A phenylalanine on a helix, with a proline and an isoleucine nearby and charged residues around the edges, gave this binding site its character. The target was a bacterial response regulatory domain-containing protein, and the binder was a nanobody of 122 residues. All structures and effects on binding described here were computed, and none was measured.

Target sequence: MDGKHVVLVGHCGPDSFILTHAVRSAVPDAHVSLNTDEKQLWQSPADLLLVNRVLDGWYEDDSGLRLIREARKRGVPAMLISNFPEAQTEAEQAGASPGFGKSEVRSDKARRAIRSALGLEESGDADA

Starting nanobody: QVQLQESGGGSVQPGGSLTLSCAASGYTFSDLSFGWFRQAPGKENEGVAAIWSSGGITTYADSVKGRFTISRDNAKDTVYLRMNSLKPEDTAIYYCASARIDRRTGGVSLYWGQGTQVTVSS

Modelled complex:
Amino acid sequence: MDGKHVVLVGHCGPDSFILTHAVRSAVPDAHVSLNTDEKQLWQSPADLLLVNRVLDGWYEDDSGLRLIREARKRGVPAMLISNFPEAQTEAEQAGASPGFGKSEVRSDKARRAIRSALGLEESGDADA
Amino acid sequence: QVQLQESGGGSVQPGGSLTLSCAASGYTFSDLSFGWFRQAPGKENEGVAAIWSSGGITTYADSVKGRFTISRDNAKDTVYLRMNSLKPEDTAIYYCASARIDRRTGGVSLYWGQGTQVTVSS
Repeated sequence: MDGKHVVLVGHCGPDSFILTHAVRSAVPDAHVSLNTDEKQLWQSPADLLLVNRVLDGWYEDDSGLRLIREARKRGVPAMLISNFPEAQTEAEQAGASPGFGKSEVRSDKARRAIRSALGLEESGDADA
Repeated sequence: QVQLQESGGGSVQPGGSLTLSCAASGYTFSDLSFGWFRQAPGKENEGVAAIWSSGGITTYADSVKGRFTISRDNAKDTVYLRMNSLKPEDTAIYYCASARIDRRTGGVSLYWGQGTQVTVSS
């Protein structure tokens, strides 16, 4: 498998560390990069964006939901990273794959969410 | 390249305290971010705490908030995990980890120590 490229968008350093581990636990061959500058976000191909609800970095504003909408327009899979259920609902309505919060980062839910968004379904049993 | 060595593990009774140390070498310490991860028997490796290279910015797993504190000492090139109010469920091998961010690509590289055992039992 050529490596899937997962971009961590707008996360602080410690969270990026934890999320990198989670992504590689779900997809061991994944290439993970951290984005903190909006002008660079769209310049390289990405297979999945993990977007913080409140962006940390050099962005037009601090809204992760705005970037979720932009990813939808560009056909780039994305999910929102937030513990707030209302924000997750809004992100999904805007076209995001189901996301997860920092409190769920170790869960099977998070692992399955990452794999599903990348098209790497478990042996067809759960979603058939 | 980045080399990490943990120490300070051991056995304690519930309610006890331990401080883990992680000595780092092979790269400019102040440019590295650090974290502590743990793996209990039969469980996935989980992030416990992390501290960013600029210091002051930290994150903790919900299960350890208020009990564990990560810190760094740039003069000694050492990262610490102070663990208070220990519970049997904290029993695990604890790993120090470091992250480098490639400035050109944003790519994240992780480096791992050998691990140190913490056992909490009555």

In the starting model, the nanobody gathered around that phenylalanine, target Phe17, with framework Phe37 and with Ala97, Ala99 and Leu110 of CDR3, its third binding loop. From CDR2, Ala50, Trp52, Ile57 and Thr59 met target Pro14. The CDR3 backbone hydrogen-bonded to a target strand at Val32 and Leu34, and framework Glu46 formed a salt bridge with target Arg106. Each design was made from, and compared with, the best one so far, called the reference. All mutations were in the binder.

The first design made Leu110→Glu in CDR3, and it lost to the reference on predicted affinity. Leucine had rested against target Phe17, Thr20 and His21, whereas the variant could not be placed reliably. In this setting, a charged group probably made a poor substitute for nonpolar cover over the helix.

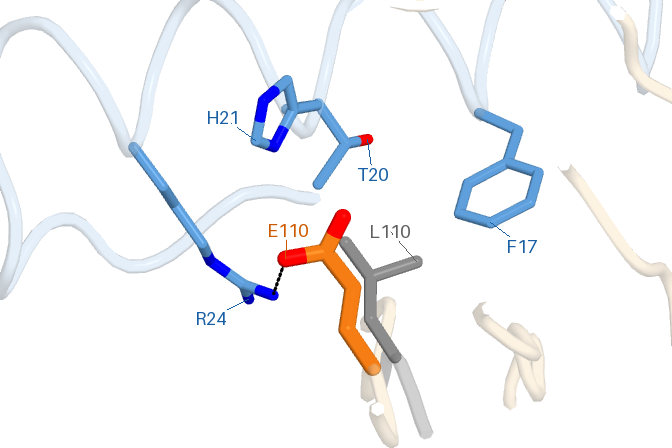
Leu110→Glu beside target Phe17, Thr20, His21 and Arg24, with the old side chain gray, the new one orange and target residues blue. These views use one predicted model apiece and draw its polar contacts as dashes; the text follows the consensus of the predictions, so the two can differ.

Next came Gly35→Ser, Thr59→Tyr and Thr105→Val, whose modelled binding was far weaker than the reference's. Thr59 had touched target Pro14 and hydrogen-bonded to Asp15, while Gly35 in CDR1 and Thr105 in CDR3 only grazed the target. No dependable complex emerged. Tyrosine may have been too long to keep the hydrogen bond, but the three effects could not be separated.

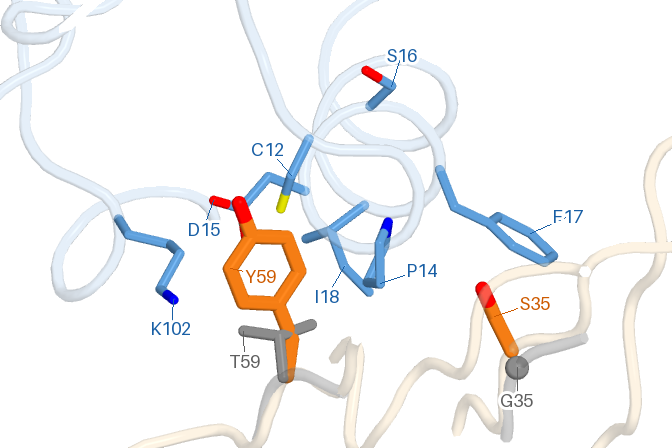
Thr59→Tyr and Gly35→Ser, laid onto the reference pose near target Pro14, Asp15 and Phe17.

Between the reference and a design with Ser33→Val, Ala50→Met and Thr105→Tyr, the better predicted binder was the reference, by far. Ala50 had sat against target Pro14, and binder Ser33 in CDR1 had just brushed Phe17. Every replacement added bulk, so crowding was plausible, although the variant's position was too uncertain to show it.

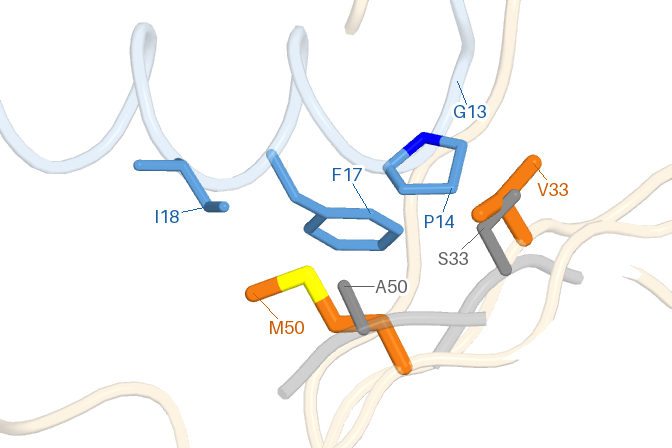
Ala50→Met and Ser33→Val near target Gly13, Pro14, Phe17 and Ile18.

Against the reference, the design carrying Phe34→Leu, Ala97→Gly and Leu110→Lys lost heavily on computed affinity. All three original residues had reached target Phe17, though Phe34 in CDR1 did so only faintly. The model settled on no clear arrangement. Removing alanine's methyl group and replacing leucine with a charged residue may have thinned the nonpolar surroundings of the target's ring.

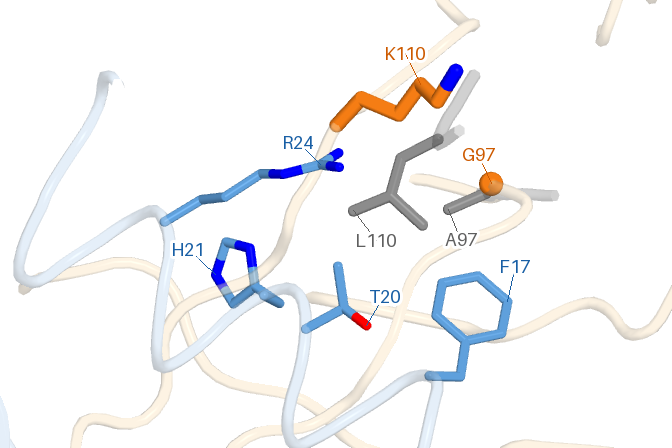
Leu110→Lys and Ala97→Gly, overlaid on the reference pose beside target Phe17, Thr20, His21 and Arg24.

With Thr59→Ile, Ser98→Ala and Gly106→Thr, binding was predicted to be weaker than the reference's, and the placement was unreliable. Isoleucine lacked the hydroxyl that threonine could offer target Asp15. In CDR3, Ser98 had hardly reached Phe17, but Gly106 had paired its backbone with that of target Leu34. A branched residue there might have resisted the shape needed for pairing.

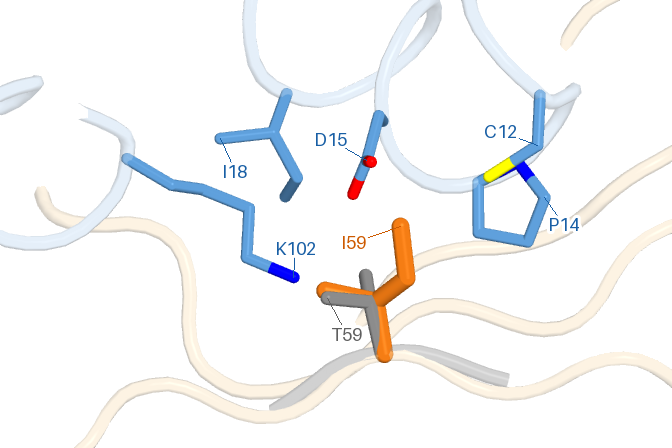
Thr59→Ile, laid onto the reference pose near target Pro14, Asp15 and Ile18.

Of the reference and the Ala99→Leu design, neither was the better predicted binder. Leucine kept this CDR3 position against target Phe17. Elsewhere, binder Ser33 gained contact with Phe17, Ile101 with target Leu34, and Val108 with target Val32. There appeared to be room for a larger side chain, but the added contacts brought no clear benefit, and the mutation was not kept.

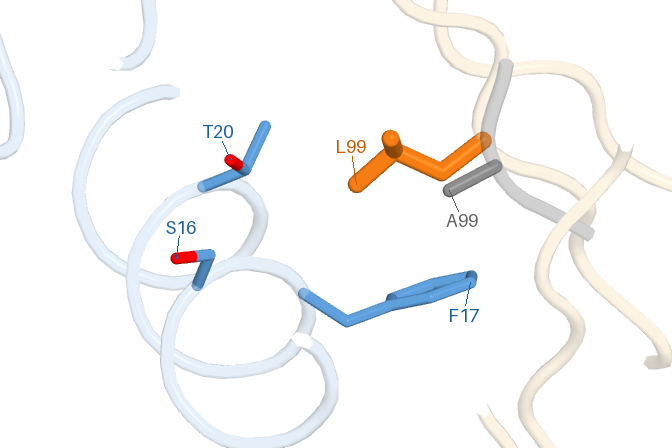
Ala99→Leu beside target Ser16, Phe17 and Thr20.

The Thr105→Gln design lost to the reference by a wide margin on predicted affinity. This CDR3 threonine had only skimmed target Ser33, and the variant gave no trustworthy complex. So faint a contact did not explain the result; an effect on the loop's shape was one possibility.

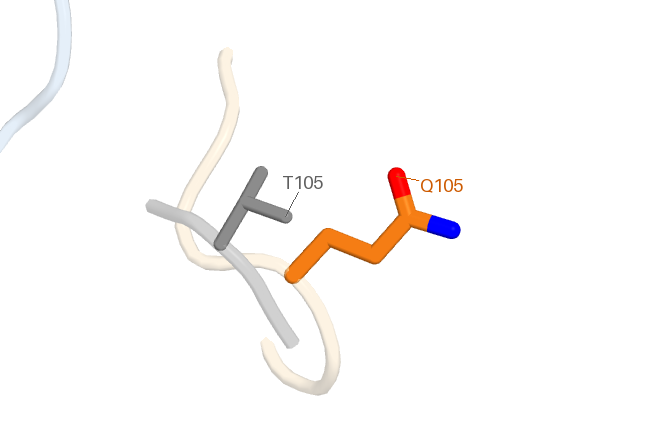
Thr105→Gln, overlaid on the reference pose with no target residue close enough to draw.

For Val108→Asp, also in CDR3, modelled binding was weaker than the reference's. Valine had leaned on target Thr20 and Ser33, while its backbone hydrogen-bonded to Arg24 and Val32. The variant's contacts could not be established. Aspartate is costly to pull out of water, which may have outweighed any attraction to the nearby arginine.

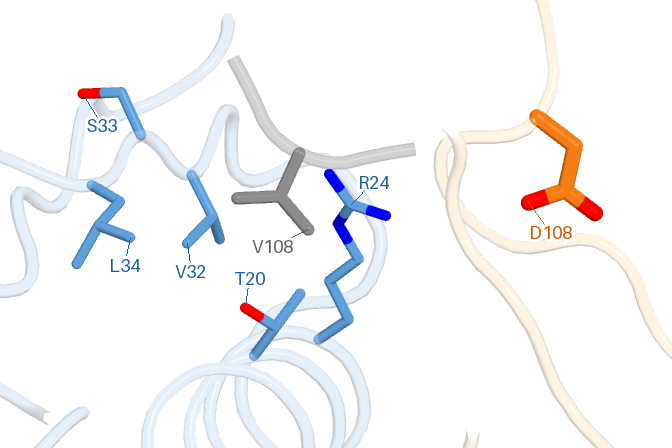
Val108→Asp, laid onto the reference pose among target Thr20, Arg24, Val32, Ser33 and Leu34.

Between the reference and a design combining Ser33→Pro, Ile57→Gly and Ser109→Thr, the variant was by far the better predicted binder. Binder position 33 still only brushed target Phe17, glycine gave up most of isoleucine's contact with Pro14, and position 109 in CDR3 made no lasting contact either way. Meanwhile, binder Ile101 and Val108 settled against target Leu34, with Val108 leaving target Ser33. The benefit therefore seemed indirect, perhaps because proline restricts a backbone and glycine frees one, letting the loops seat differently. No single mutation could be credited, and all three passed into the new reference.

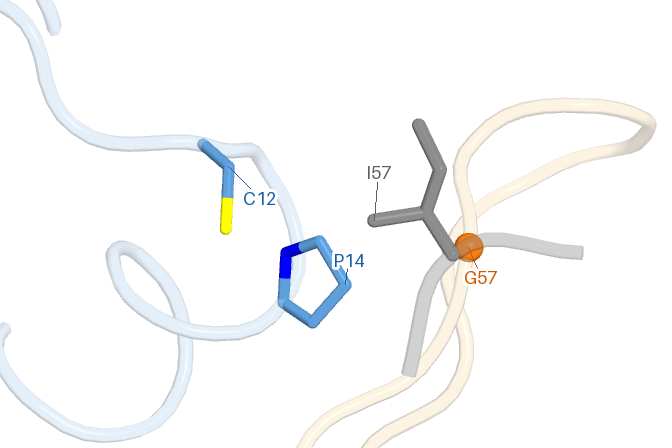
Ile57→Gly near target Cys12 and Pro14.

Against this reference, the design with Thr59→Phe, Ala99→Leu and Leu110→Glu lost on computed affinity. Phe59 reached target Ile18 but gave up Pro14 and the hydrogen bond to Asp15. Leu99 stayed on Phe17, joined by binder Pro33, while Glu110 left that ring and formed a salt bridge with target Arg24. Binder Val108 also lost target Thr20, and framework Glu44 came near the like charge of target Asp108. The new interactions apparently did not repay these costs.

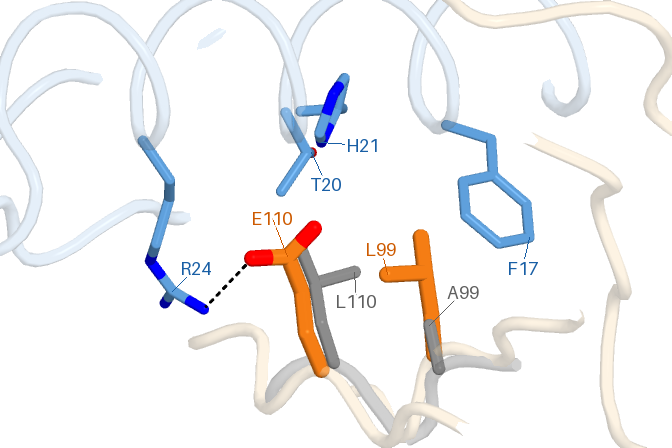
Leu110→Glu and Ala99→Leu beside target Phe17, Thr20, His21 and Arg24.

With Ala50→Val, Thr59→Phe and Ala99→Leu, predicted binding was stronger than the reference's. Valine touched target Pro14, Phe17 and Ile18, as alanine had in the reference, but its extra methyl groups probably filled that nonpolar space more fully. Phe59 again moved to Ile18, and Leu99 and Pro33 lay against Phe17. Binder Leu110 kept Phe17 and added Arg24, although Val108 lost Thr20. This design became the reference.

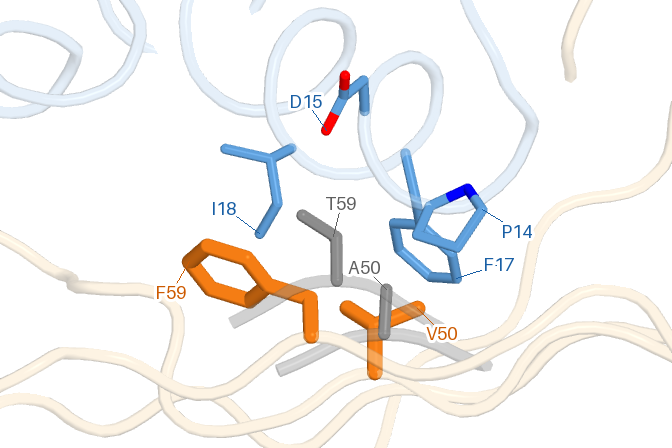
Ala50→Val and Thr59→Phe near target Pro14, Asp15, Phe17 and Ile18.

Of the reference and a design with Trp52→Ala, Phe59→Leu and Leu99→Ile, the reference was expected to bind far better. Tryptophan had spanned target Gly13, Pro14 and Phe17, whereas alanine scarcely reached Pro14. Leu59 shifted from Ile18 to Pro14 and Asp15, and Ile99 stayed on Phe17. Farther away, binder Glu46 lost its salt bridge and Val108 slipped off target Leu34. Removing the broad indole ring was a likely cause, though it was not tested alone.

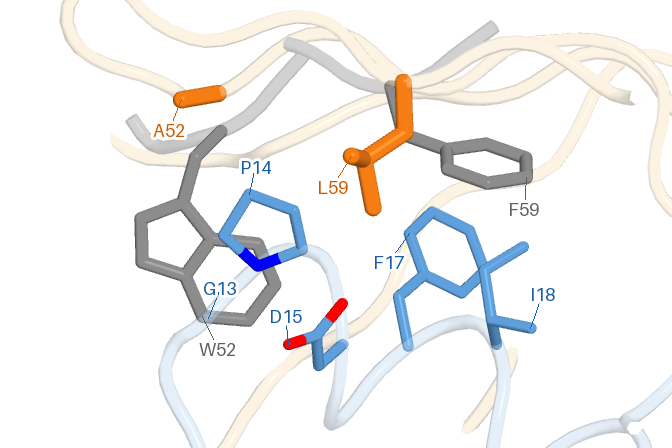
Phe59→Leu and Trp52→Ala near target Gly13, Pro14, Asp15, Phe17 and Ile18.

The design with Val50→Met, Gly57→Asp and Leu99→Gln fell far behind the reference on predicted affinity. Methionine kept target Phe17 and Ile18 but lost Pro14, and Asp57 found no steady partner. Gln99 remained on Phe17 and added a hydrogen bond to target Ser16, yet binder Trp52 lost Phe17 and Val108 lost target Leu34. A new hydrogen bond seemed poor compensation for disturbed nonpolar packing.

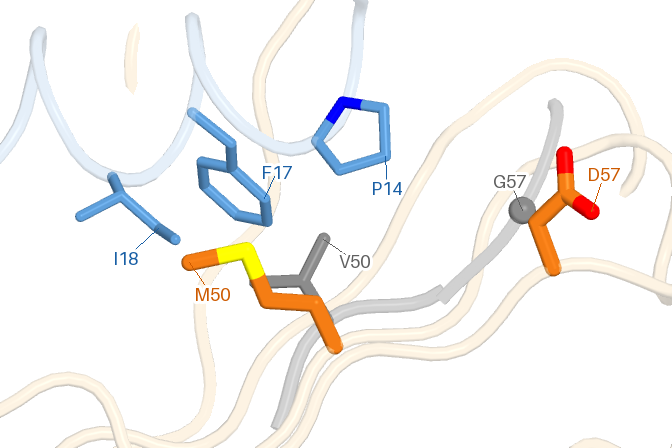
Val50→Met and Gly57→Asp near target Pro14, Phe17 and Ile18.

For Val50→Ala, Gly57→Val and Phe59→Thr, computed binding was far weaker than the reference's. Thr59 recovered its hydrogen bond to target Asp15, and both it and Val57 touched Pro14. However, positions 50 and 59 both let go of target Ile18, while binder Trp52 lost Phe17 and Leu110 lost Arg24. This suggested that covering Phe17 and Ile18 mattered more here than adding contacts around Pro14 and Asp15.

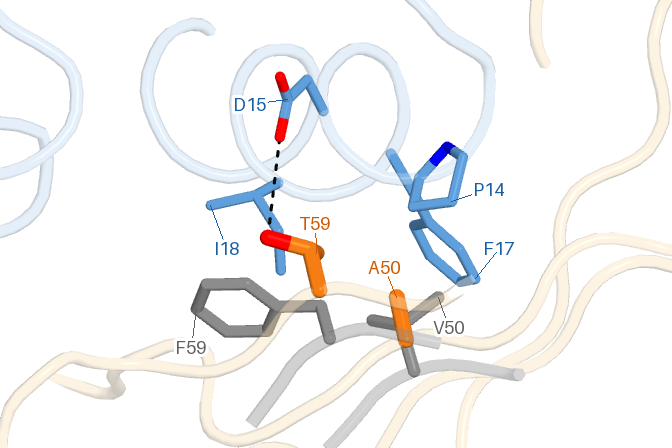
Val50→Ala and Phe59→Thr beside target Pro14, Asp15, Phe17 and Ile18.

Leu110→Glu was then tried alone on this reference, and of the two, the variant was the better predicted binder. Leucine had touched target Phe17, Thr20 and Arg24; glutamate released Phe17, kept Thr20 and made a salt bridge with Arg24. The mutation was carried forward, although it had hurt the starting design. Perhaps Pro33, Val50 and Leu99 now covered Phe17 well enough to free position 110 for a charge pair. This design also differed only by Val50 from the earlier, losing combination of Phe59, Leu99 and Glu110, which singled out valine as helpful in this background.

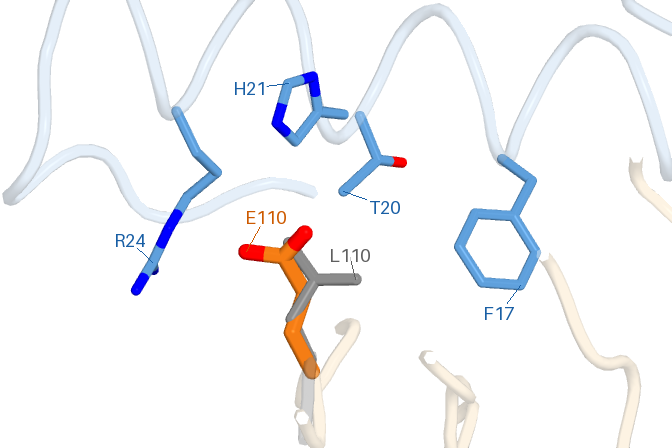
Leu110→Glu beside target Phe17, Thr20, His21 and Arg24.

Against the updated reference, the design with Leu99→Ile, Val108→Pro and Glu110→Ala lost heavily on modelled affinity, and its placement was uncertain. Val108 had rested on target Val32 and Leu34 and shared a backbone hydrogen bond with Val32. Proline, rigid and lacking an amide hydrogen, may have disrupted that pairing. Alanine could not keep the salt bridge to Arg24, and isoleucine changed the shape offered to Phe17, so the blame could not be assigned.

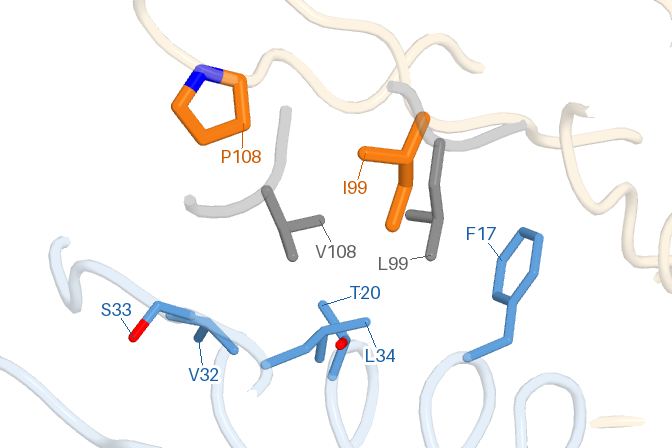
Leu99→Ile and Val108→Pro, overlaid on the reference pose near target Phe17, Thr20, Val32 and Leu34.

With Gly35→Arg in CDR1, binding was predicted to be far weaker than the reference's. Glycine had lain just within reach of target Phe17, and the variant yielded no convincing complex. A long, charged side chain probably had neither room nor a partner beside that ring.

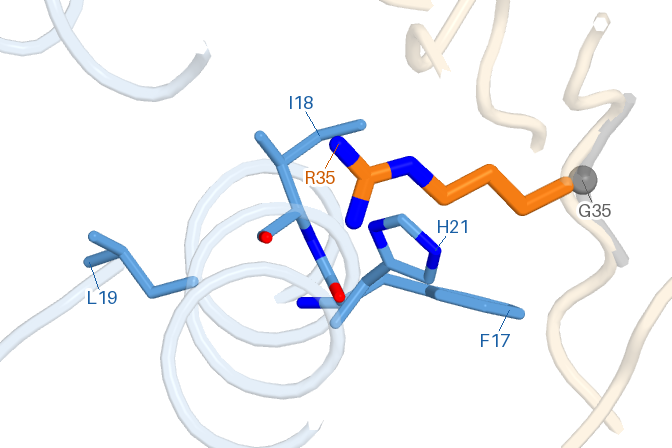
Gly35→Arg, laid onto the reference pose near target Phe17, Ile18, Leu19 and His21.

The best design overall carried Ser33→Pro, Ala50→Val, Ile57→Gly, Thr59→Phe, Ala99→Leu, Ser109→Thr and Leu110→Glu. It was predicted to bind far better than the starting nanobody, and its interface was modelled with confidence.

Final nanobody: QVQLQESGGGSVQPGGSLTLSCAASGYTFSDLPFGWFRQAPGKENEGVAVIWSSGGGTFYADSVKGRFTISRDNAKDTVYLRMNSLKPEDTAIYYCASLRIDRRTGGVTEYWGQGTQVTVSS

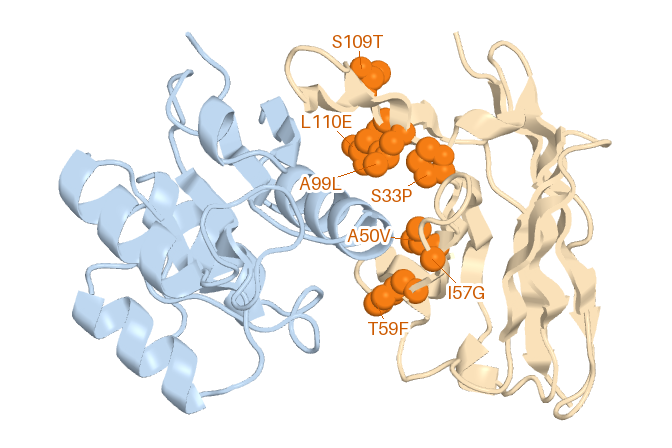
The final complex, with the target pale blue, the binder pale orange and the side chains that differ from the start as orange spheres.

Taken together, the predictions favored a close, nonpolar enclosure of target Pro14, Phe17 and Ile18. The binder supplied it with aromatic rings at 37, 52 and 59, a compact valine at 50, and Pro33, Ala97 and Leu99 beside Phe17, though most of these were never tested individually. Along the target strand, the favored design kept backbone hydrogen bonds from binder Gly106 and Val108, with nonpolar Ile101 and Val108 against target Leu34. Framework Phe37, Asn45 and Trp112 covered target His21. Acidic side chains suited the rim, where binder Glu46 met target Arg106 and Glu110 met Arg24, the latter helping only once the nonpolar center had been filled out.

The predictions disfavored arginine at binder position 35, aspartate at 108 and glutamine at 105. With less certainty, because other mutations came along, they also argued against methionine at 50, a small residue at 52, proline at 108 and replacing Gly57. Even lightly touching positions such as Gly35 and Thr105 were best left as they were in the designs modelled.